# An antibody Fv against a TusA-related sulfurtransferase

The binder covered a surface of a Proteinivoraceae TusA-related sulfurtransferase where a cysteine-bearing loop met two helices and a neighboring loop, mixing hydrophobic side chains with charges of both signs.

Target sequence: MRKLDARGLACPEPLLMFKRELDLGGSFQLTVDSNVAKENISRFCNSKGVKYQLEEEGAEYTFKVGS

Starting Fv: VH: QVQLVQSGAELKKPGSSVKVSCKASGYTSTYYTMNWVKQAPGQGLEWIGRIITRFDETHYNQDFKDKATLTVDKSTNTAYMELSSLRSEDTAVYYCARKGPDDIYDWGQGTLVTVSS VL: DIQMTQSPSTLSASVGDRVTITCKASENIFNQLSWYQQKPGKAPKLLIYGATYLHTGVPSRFSGSGSGTDFTLTISSLQPDDFATYYCGQFADYPLTFGQGTKVEVK

Folding the sequences together gives this model.
Amino acid sequence: MRKLDARGLACPEPLLMFKRELDLGGSFQLTVDSNVAKENISRFCNSKGVKYQLEEEGAEYTFKVGS
Amino acid sequence: QVQLVQSGAELKKPGSSVKVSCKASGYTSTYYTMNWVKQAPGQGLEWIGRIITRFDETHYNQDFKDKATLTVDKSTNTAYMELSSLRSEDTAVYYCARKGPDDIYDWGQGTLVTVSS
Amino acid sequence: DIQMTQSPSTLSASVGDRVTITCKASENIFNQLSWYQQKPGKAPKLLIYGATYLHTGVPSRFSGSGSGTDFTLTISSLQPDDFATYYCGQFADYPLTFGQGTKVEVK
């Protein structure tokens, strides 16, 4: 599983990074440290029918895609 | 306490260049995104570009691609913006803005660059 | 480029008034919008991020609403400290862009 770190990145970069990894296919996870980034990735996934798991630890959010 | 401290005001002649610094204090990480913003006298805010220190990667507003160069010195935790071929319309206050926790941007105090003959 | 259209350009108000400022994006930006306050000679100060989240230390009389293309900043009861210029800014796509500003001044 590919593990991507988007902490410290300003919007829109985390969502753009997520989209690029999604286009590659397979399993990956991406960690953000922003509520806004978390919500925008979630809304993108929901609008496109992308299944994901979201884990929250403190101010960090990890999206897991694939299985 | 974290803060961004910018270099002092600059008075420049047309055709010269200027390098504005933005030193981060109170941060322990050298991995961040620094944005730069222009505000001409009496005008609104205009995004110049950003640098991602982890990748040493820049992205510029097309209007500034041939005007501004963004760099960072990780050893001093200082970001720089260089403006080349200065003209009177480059007269403005220039801000650095760093992404903080929870989507909070810390802004520097601004650096006035005045270009006059 | 995403254009941000702010209205009104200037607003005259009295202490105690409810003030509403609007910002319209030329395309859907979800909630990727911030509101800033700026006083003369000072850096912009973040008020609202993610369209609706109040930044730490900002008085609760400030609130943000909207999503998609239409966004509103509201000051429920204007205070003397609130006379300033307000900007919205989007961070949905490059180049990052701002509204033209709304100056809130004494009636």

Residues are numbered sequentially along each chain; binder residues are marked heavy or light. All structures and binding effects were computed and would need confirming by experiment.

## The light chain and the helices

The first candidate combined light p.Phe30Tyr and p.Gln32Met. Phe30 had grazed target Asn40 and Arg43, while Gln32 lay against Asn40. The predicted effect on binding was favorable, and this became the current lead. Tyr30 rested against target Leu15, Asn40, Arg43 and Phe44, and Met32 against Cys11, Pro12 and Asn40. Broader hydrophobic coverage probably helped, though neither edit could be credited alone.

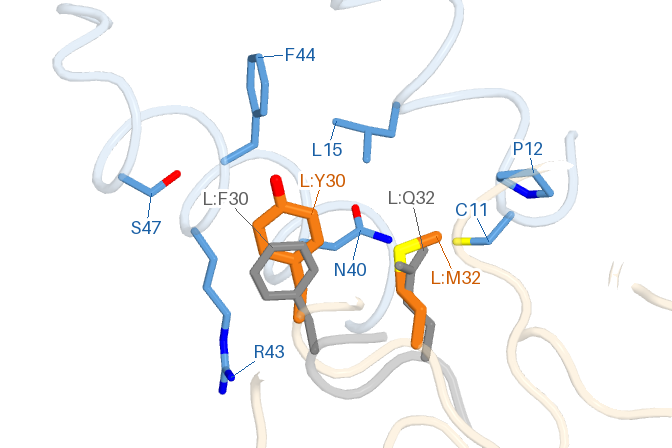
Light p.Phe30Tyr and p.Gln32Met by target Cys11, Pro12, Leu15, Asn40, Arg43 and Phe44, with old side chains gray, new ones orange and target residues blue. The close-ups each come from a single predicted structure, whose polar contacts are dashed; the discussion ignores those that don't recur across predictions.

Light p.Tyr94Asn replaced a ring that touched target Pro12 and Leu16 and hydrogen-bonded to Glu13. It was predicted to be highly detrimental. No reliable binding arrangement emerged; asparagine presumably lacked the reach and surface to do both jobs.

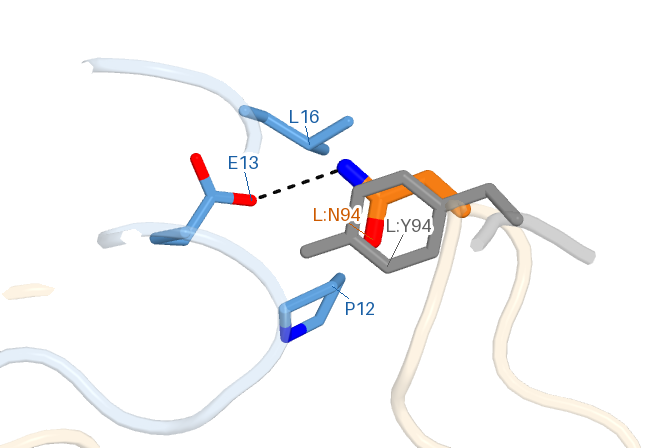
Light p.Tyr94Asn with target Pro12, Glu13 and Leu16.

## The central loops

Heavy p.Pro101Ser changed a residue that met target Gly8 and Asp33 and formed a backbone hydrogen bond with Ser34. In the model, this candidate roughly matched the current lead, which was kept. Serine only brushed Asp33, while heavy Asp103 gained contact with target Val36, perhaps compensating.

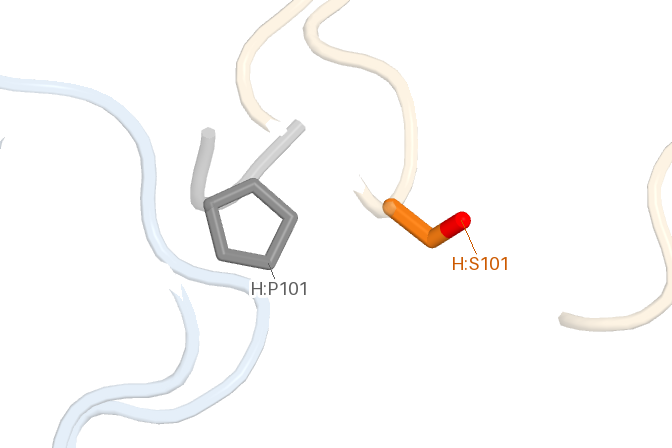
Heavy p.Pro101Ser, with the old binder overlaid on the new pose.

Light p.Gly50Leu added a side chain where glycine had skimmed target Val36. The modelled variant was a weaker binder. Leucine reached Val36 and Glu39, but the Fv shifted, losing hydrogen bonds from heavy Lys99 and Pro101 while making others through heavy Thr33. The bulk apparently displaced a better fit.

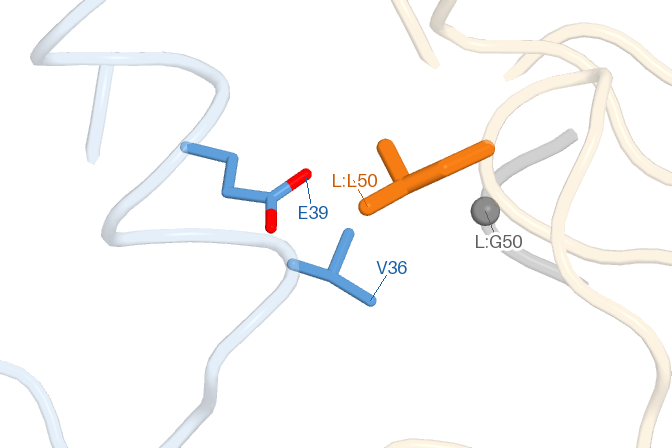
Light p.Gly50Leu with target Val36 and Glu39.

Heavy p.Asp102Tyr enlarged a residue in slight contact with target Ser34 and Val36. Its computed effect was strongly detrimental. The complex could not be placed with confidence, possibly because the ring had too little room.

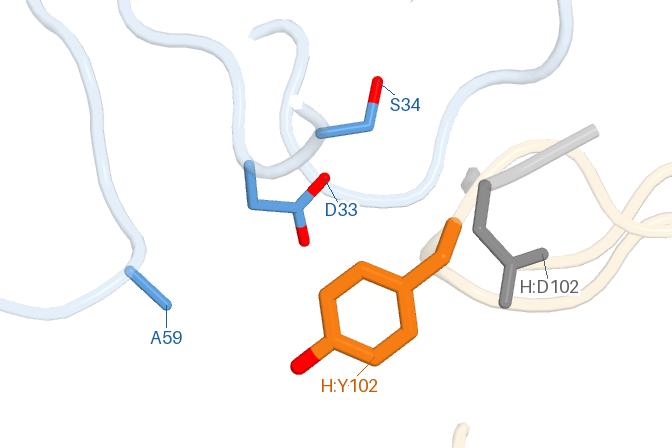
Heavy p.Asp102Tyr with target Asp33, Ser34 and Ala59.

Heavy p.Asp103Ser came with light p.Leu96Val. Asp103 had hydrogen-bonded to the backbone of target Cys11, and Leu96 had just reached Pro12. The prediction was very unfavorable, with no dependable model of the complex. Shortening either residue might have loosened the hold on this loop.

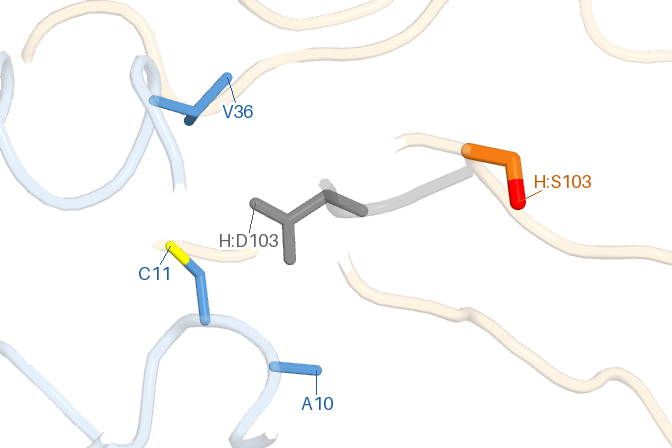
Heavy p.Asp103Ser, overlaid on the earlier design's pose, with target Ala10, Cys11 and Val36.

Light p.Phe91Gln removed a ring lying against target Cys11 and Val36. It was predicted to benefit binding and was carried forward. Glutamine only grazed Cys11 and Pro12, but heavy Lys99 gained contact with Cys11, heavy Asp102 met Val36, and light Asn31 hydrogen-bonded to target Arg43. Removing the ring may have let these neighbors settle, although heavy Pro101 and Asp103 lost hydrogen bonds.

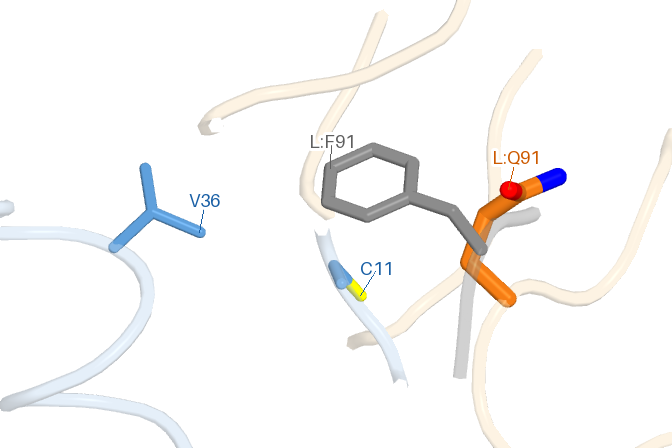
Light p.Phe91Gln with target Cys11 and Val36.

## The rim and the Pro12 patch

Heavy p.Tyr31Ser altered a residue with no persistent target contact. The candidate appeared, by computation, to equal the current lead and was not adopted. Serine touched target Gly8, a peripheral contact that seemed to add little.

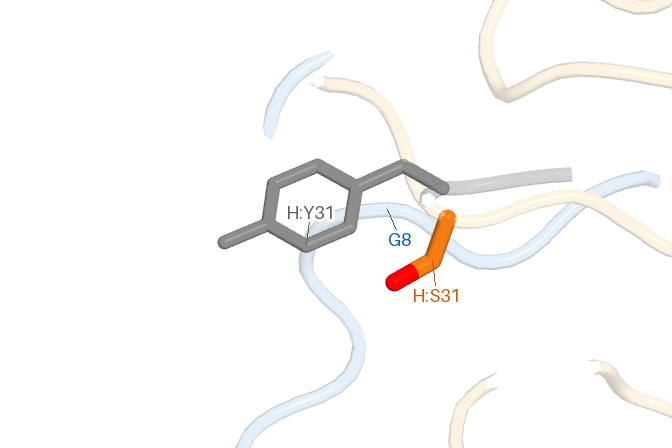
Heavy p.Tyr31Ser with target Gly8.

Light p.Met32Asn was paired with light p.Asp93Thr. Met32 had covered target Pro12, Leu15 and Asn40, whereas Asp93 had brushed Pro12 and Leu16. This variant was modelled as a weaker binder. Asn32 hydrogen-bonded to Asn40, Thr93 skimmed Pro12, and the Fv moved, parting light Tyr30 from target Phe44. A hydrogen bond was probably a poor exchange for methionine's coverage, though Thr93 may have contributed.

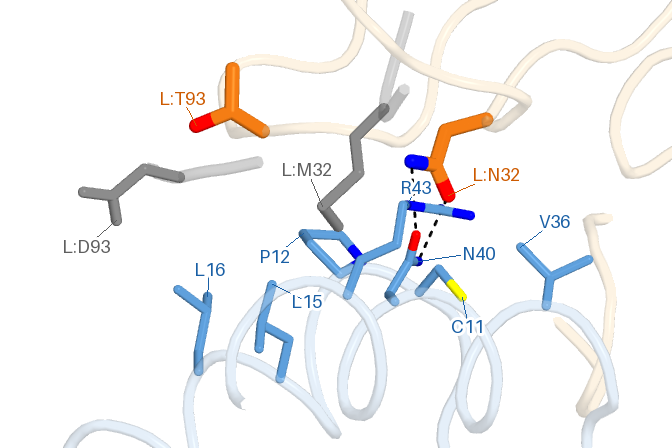
Light p.Met32Asn and p.Asp93Thr with target Pro12, Leu15, Leu16 and Asn40.

Light p.Tyr30Lys replaced the ring resting on target Phe44 and Ser47. The expected effect on binding was severely detrimental, and no trustworthy arrangement was found. Lysine would have given up aromatic packing and brought positive charge near target Arg43 and Lys48.

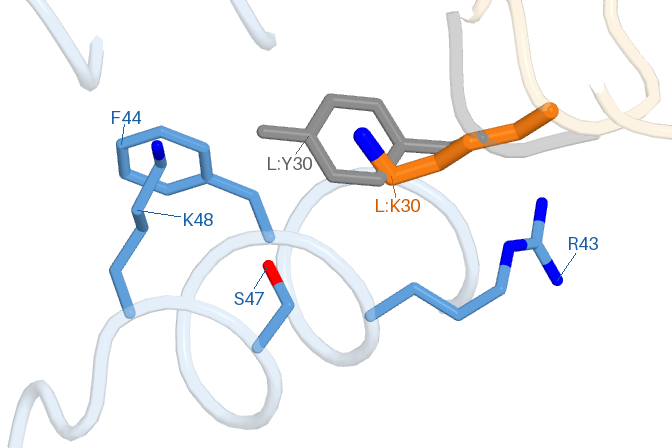
Light p.Tyr30Lys with target Arg43, Phe44, Ser47 and Lys48.

Light p.Ala92Glu lengthened a residue at the edge of target Pro12 and Leu16. Its effect was computed to be markedly unfavorable. The binding geometry became uncertain, suggesting that a long, charged side chain fitted poorly beside this nonpolar patch.

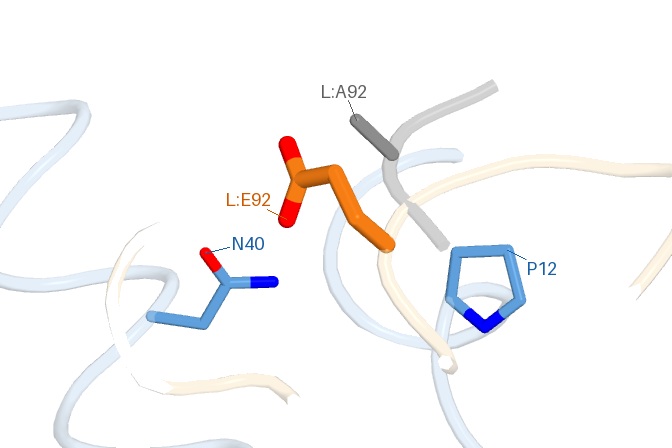
Light p.Ala92Glu with target Pro12 and Asn40.

## The contact loops and their supports

Heavy p.Gly100Thr changed a residue that lightly touched target Ala10. It was predicted to be beneficial, and the candidate became the current lead. Threonine made no closer contact itself, but heavy Pro101 now lay against target Gly8 and Leu9 and regained its backbone hydrogen bond with Ser34, while heavy Asp102 left Val36. Replacing flexible glycine with a branched residue may have steadied the loop.

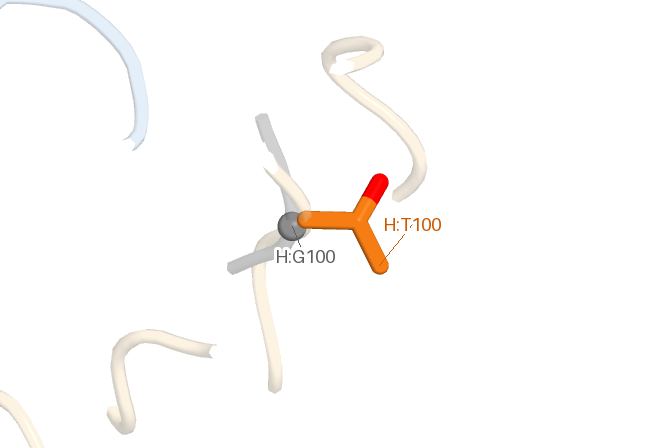
Heavy p.Gly100Thr in close-up.

Heavy p.Tyr31Phe accompanied light p.Ala92Pro. Tyr31 had no lasting contact, and Ala92 had skimmed target Pro12 and Leu16. The candidate fell far short of the current lead in predicted binding. Phe31 brushed target Gly8 and Pro92 kept alanine's faint contacts, but light Met32 and Leu96 both lost target Pro12. Proline may have distorted its loop, although the edits were not separated.

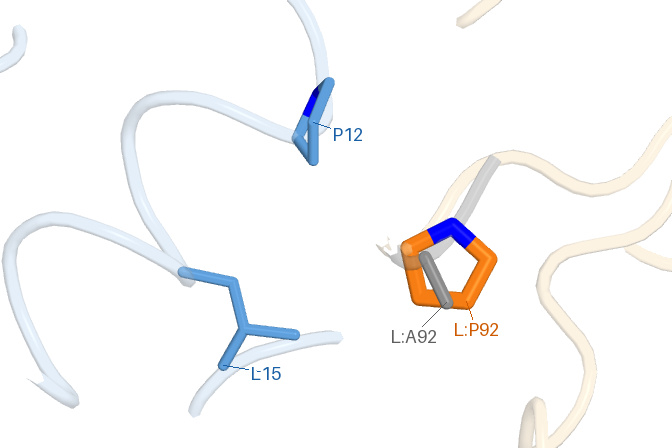
Light p.Ala92Pro with target Pro12 and Leu15.

Heavy p.Tyr31Phe was next combined with light p.Tyr94Asn. Tyr31 still lacked steady contact, while Tyr94 touched target Pro12 and Leu16 and hydrogen-bonded to Glu13. The modelled variant was a much weaker binder. Phe31 stayed unengaged, and Asn94 merely grazed those three residues, without the hydrogen bond. Its earlier result alone made Asn94 the likelier cause.

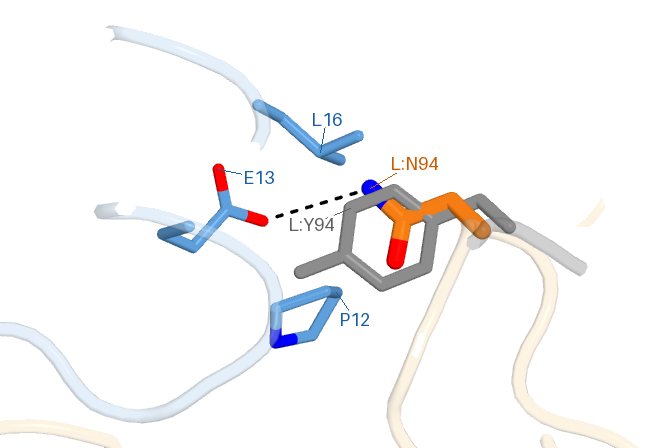
Light p.Tyr94Asn with target Pro12, Glu13 and Leu16.

Light p.Asn31Leu came with light p.Asp93Pro. Asn31 had hydrogen-bonded to target Arg43, and Asp93 had lightly touched Pro12 and Leu16. The computed effect was strongly detrimental, leaving no credible complex. Leucine might have crowded a polar surface, or proline might have strained the backbone beside light Tyr94.

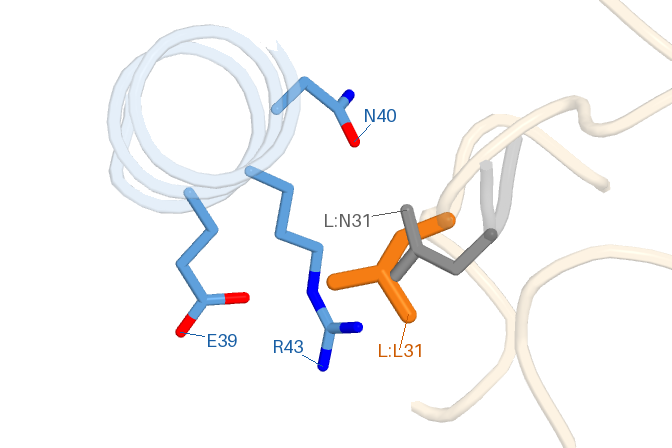
Light p.Asn31Leu with target Glu39, Asn40 and Arg43.

Heavy p.Ile104Val was joined by light p.Asn31Gly. Ile104 had no steady target contact, while Asn31 leaned on and hydrogen-bonded to target Arg43. The prediction was favorable, and both edits were kept. Val104 remained out of contact and Gly31 only brushed Arg43. However, the light Tyr30 backbone now hydrogen-bonded to Arg43, light Asn28 bonded to target Ser47, and light Met32 reached Cys11. Glycine may have let the loop nestle closer, though Val104's share was unknown.

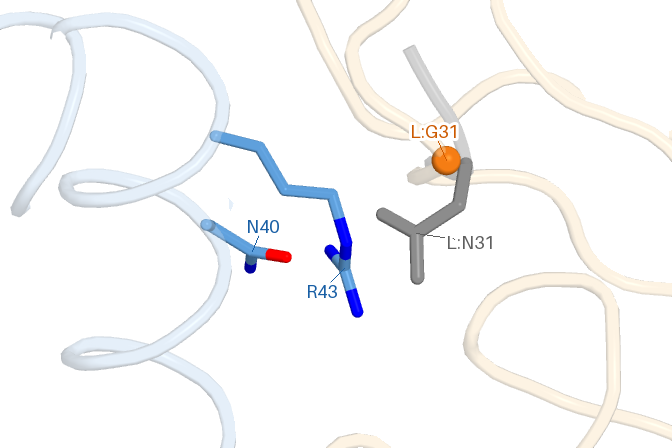
Light p.Asn31Gly with target Asn40 and Arg43.

## What the target surface favored

This last candidate was the best overall, with a confidently modelled interface and predicted binding far better than at the start. It carried light p.Phe30Tyr, p.Asn31Gly, p.Gln32Met and p.Phe91Gln, plus heavy p.Gly100Thr and p.Ile104Val.

Final Fv: VH: QVQLVQSGAELKKPGSSVKVSCKASGYTSTYYTMNWVKQAPGQGLEWIGRIITRFDETHYNQDFKDKATLTVDKSTNTAYMELSSLRSEDTAVYYCARKTPDDVYDWGQGTLVTVSS VL: DIQMTQSPSTLSASVGDRVTITCKASENIYGMLSWYQQKPGKAPKLLIYGATYLHTGVPSRFSGSGSGTDFTLTISSLQPDDFATYYCGQQADYPLTFGQGTKVEVK

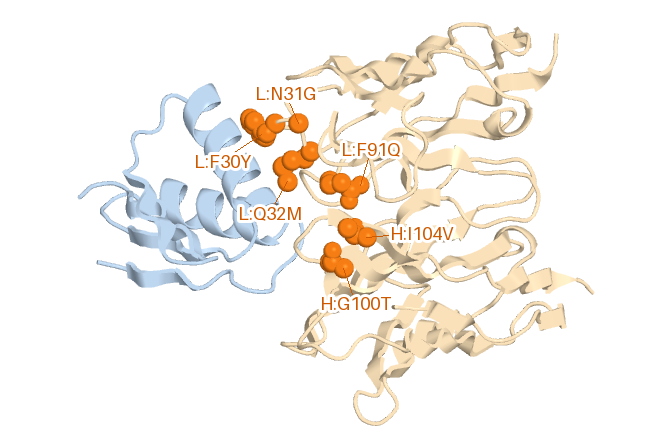
The final complex, with the target pale blue, the binder pale orange and side chains differing from the start as orange spheres.

The predictions favored broad side chains over the target's hydrophobic patches: an aromatic ring at light 30 against Arg43 and Phe44, methionine at light 32 across Cys11, Pro12 and Leu15, and tyrosine at light 94, covering Pro12 and Leu16 while hydrogen-bonding to Glu13. Heavy Arg50 also paired with Glu13, and heavy Ile52, Lys99 and Pro101 held the target loop from Gly8 to Cys11, though serine was tolerated at heavy 101.

Around these contacts, the models favored residues that seemed to help neighbors fit: glutamine at light 91, threonine at heavy 100 and, within a paired edit, glycine at light 31. They disfavored added bulk at light 50 and heavy 102, lysine at light 30, glutamate at light 92 and asparagine at light 94. Less certainly, since the edits came in pairs, they also argued against proline at light 92 or 93 and against shortening light 32, light 96 or heavy 103.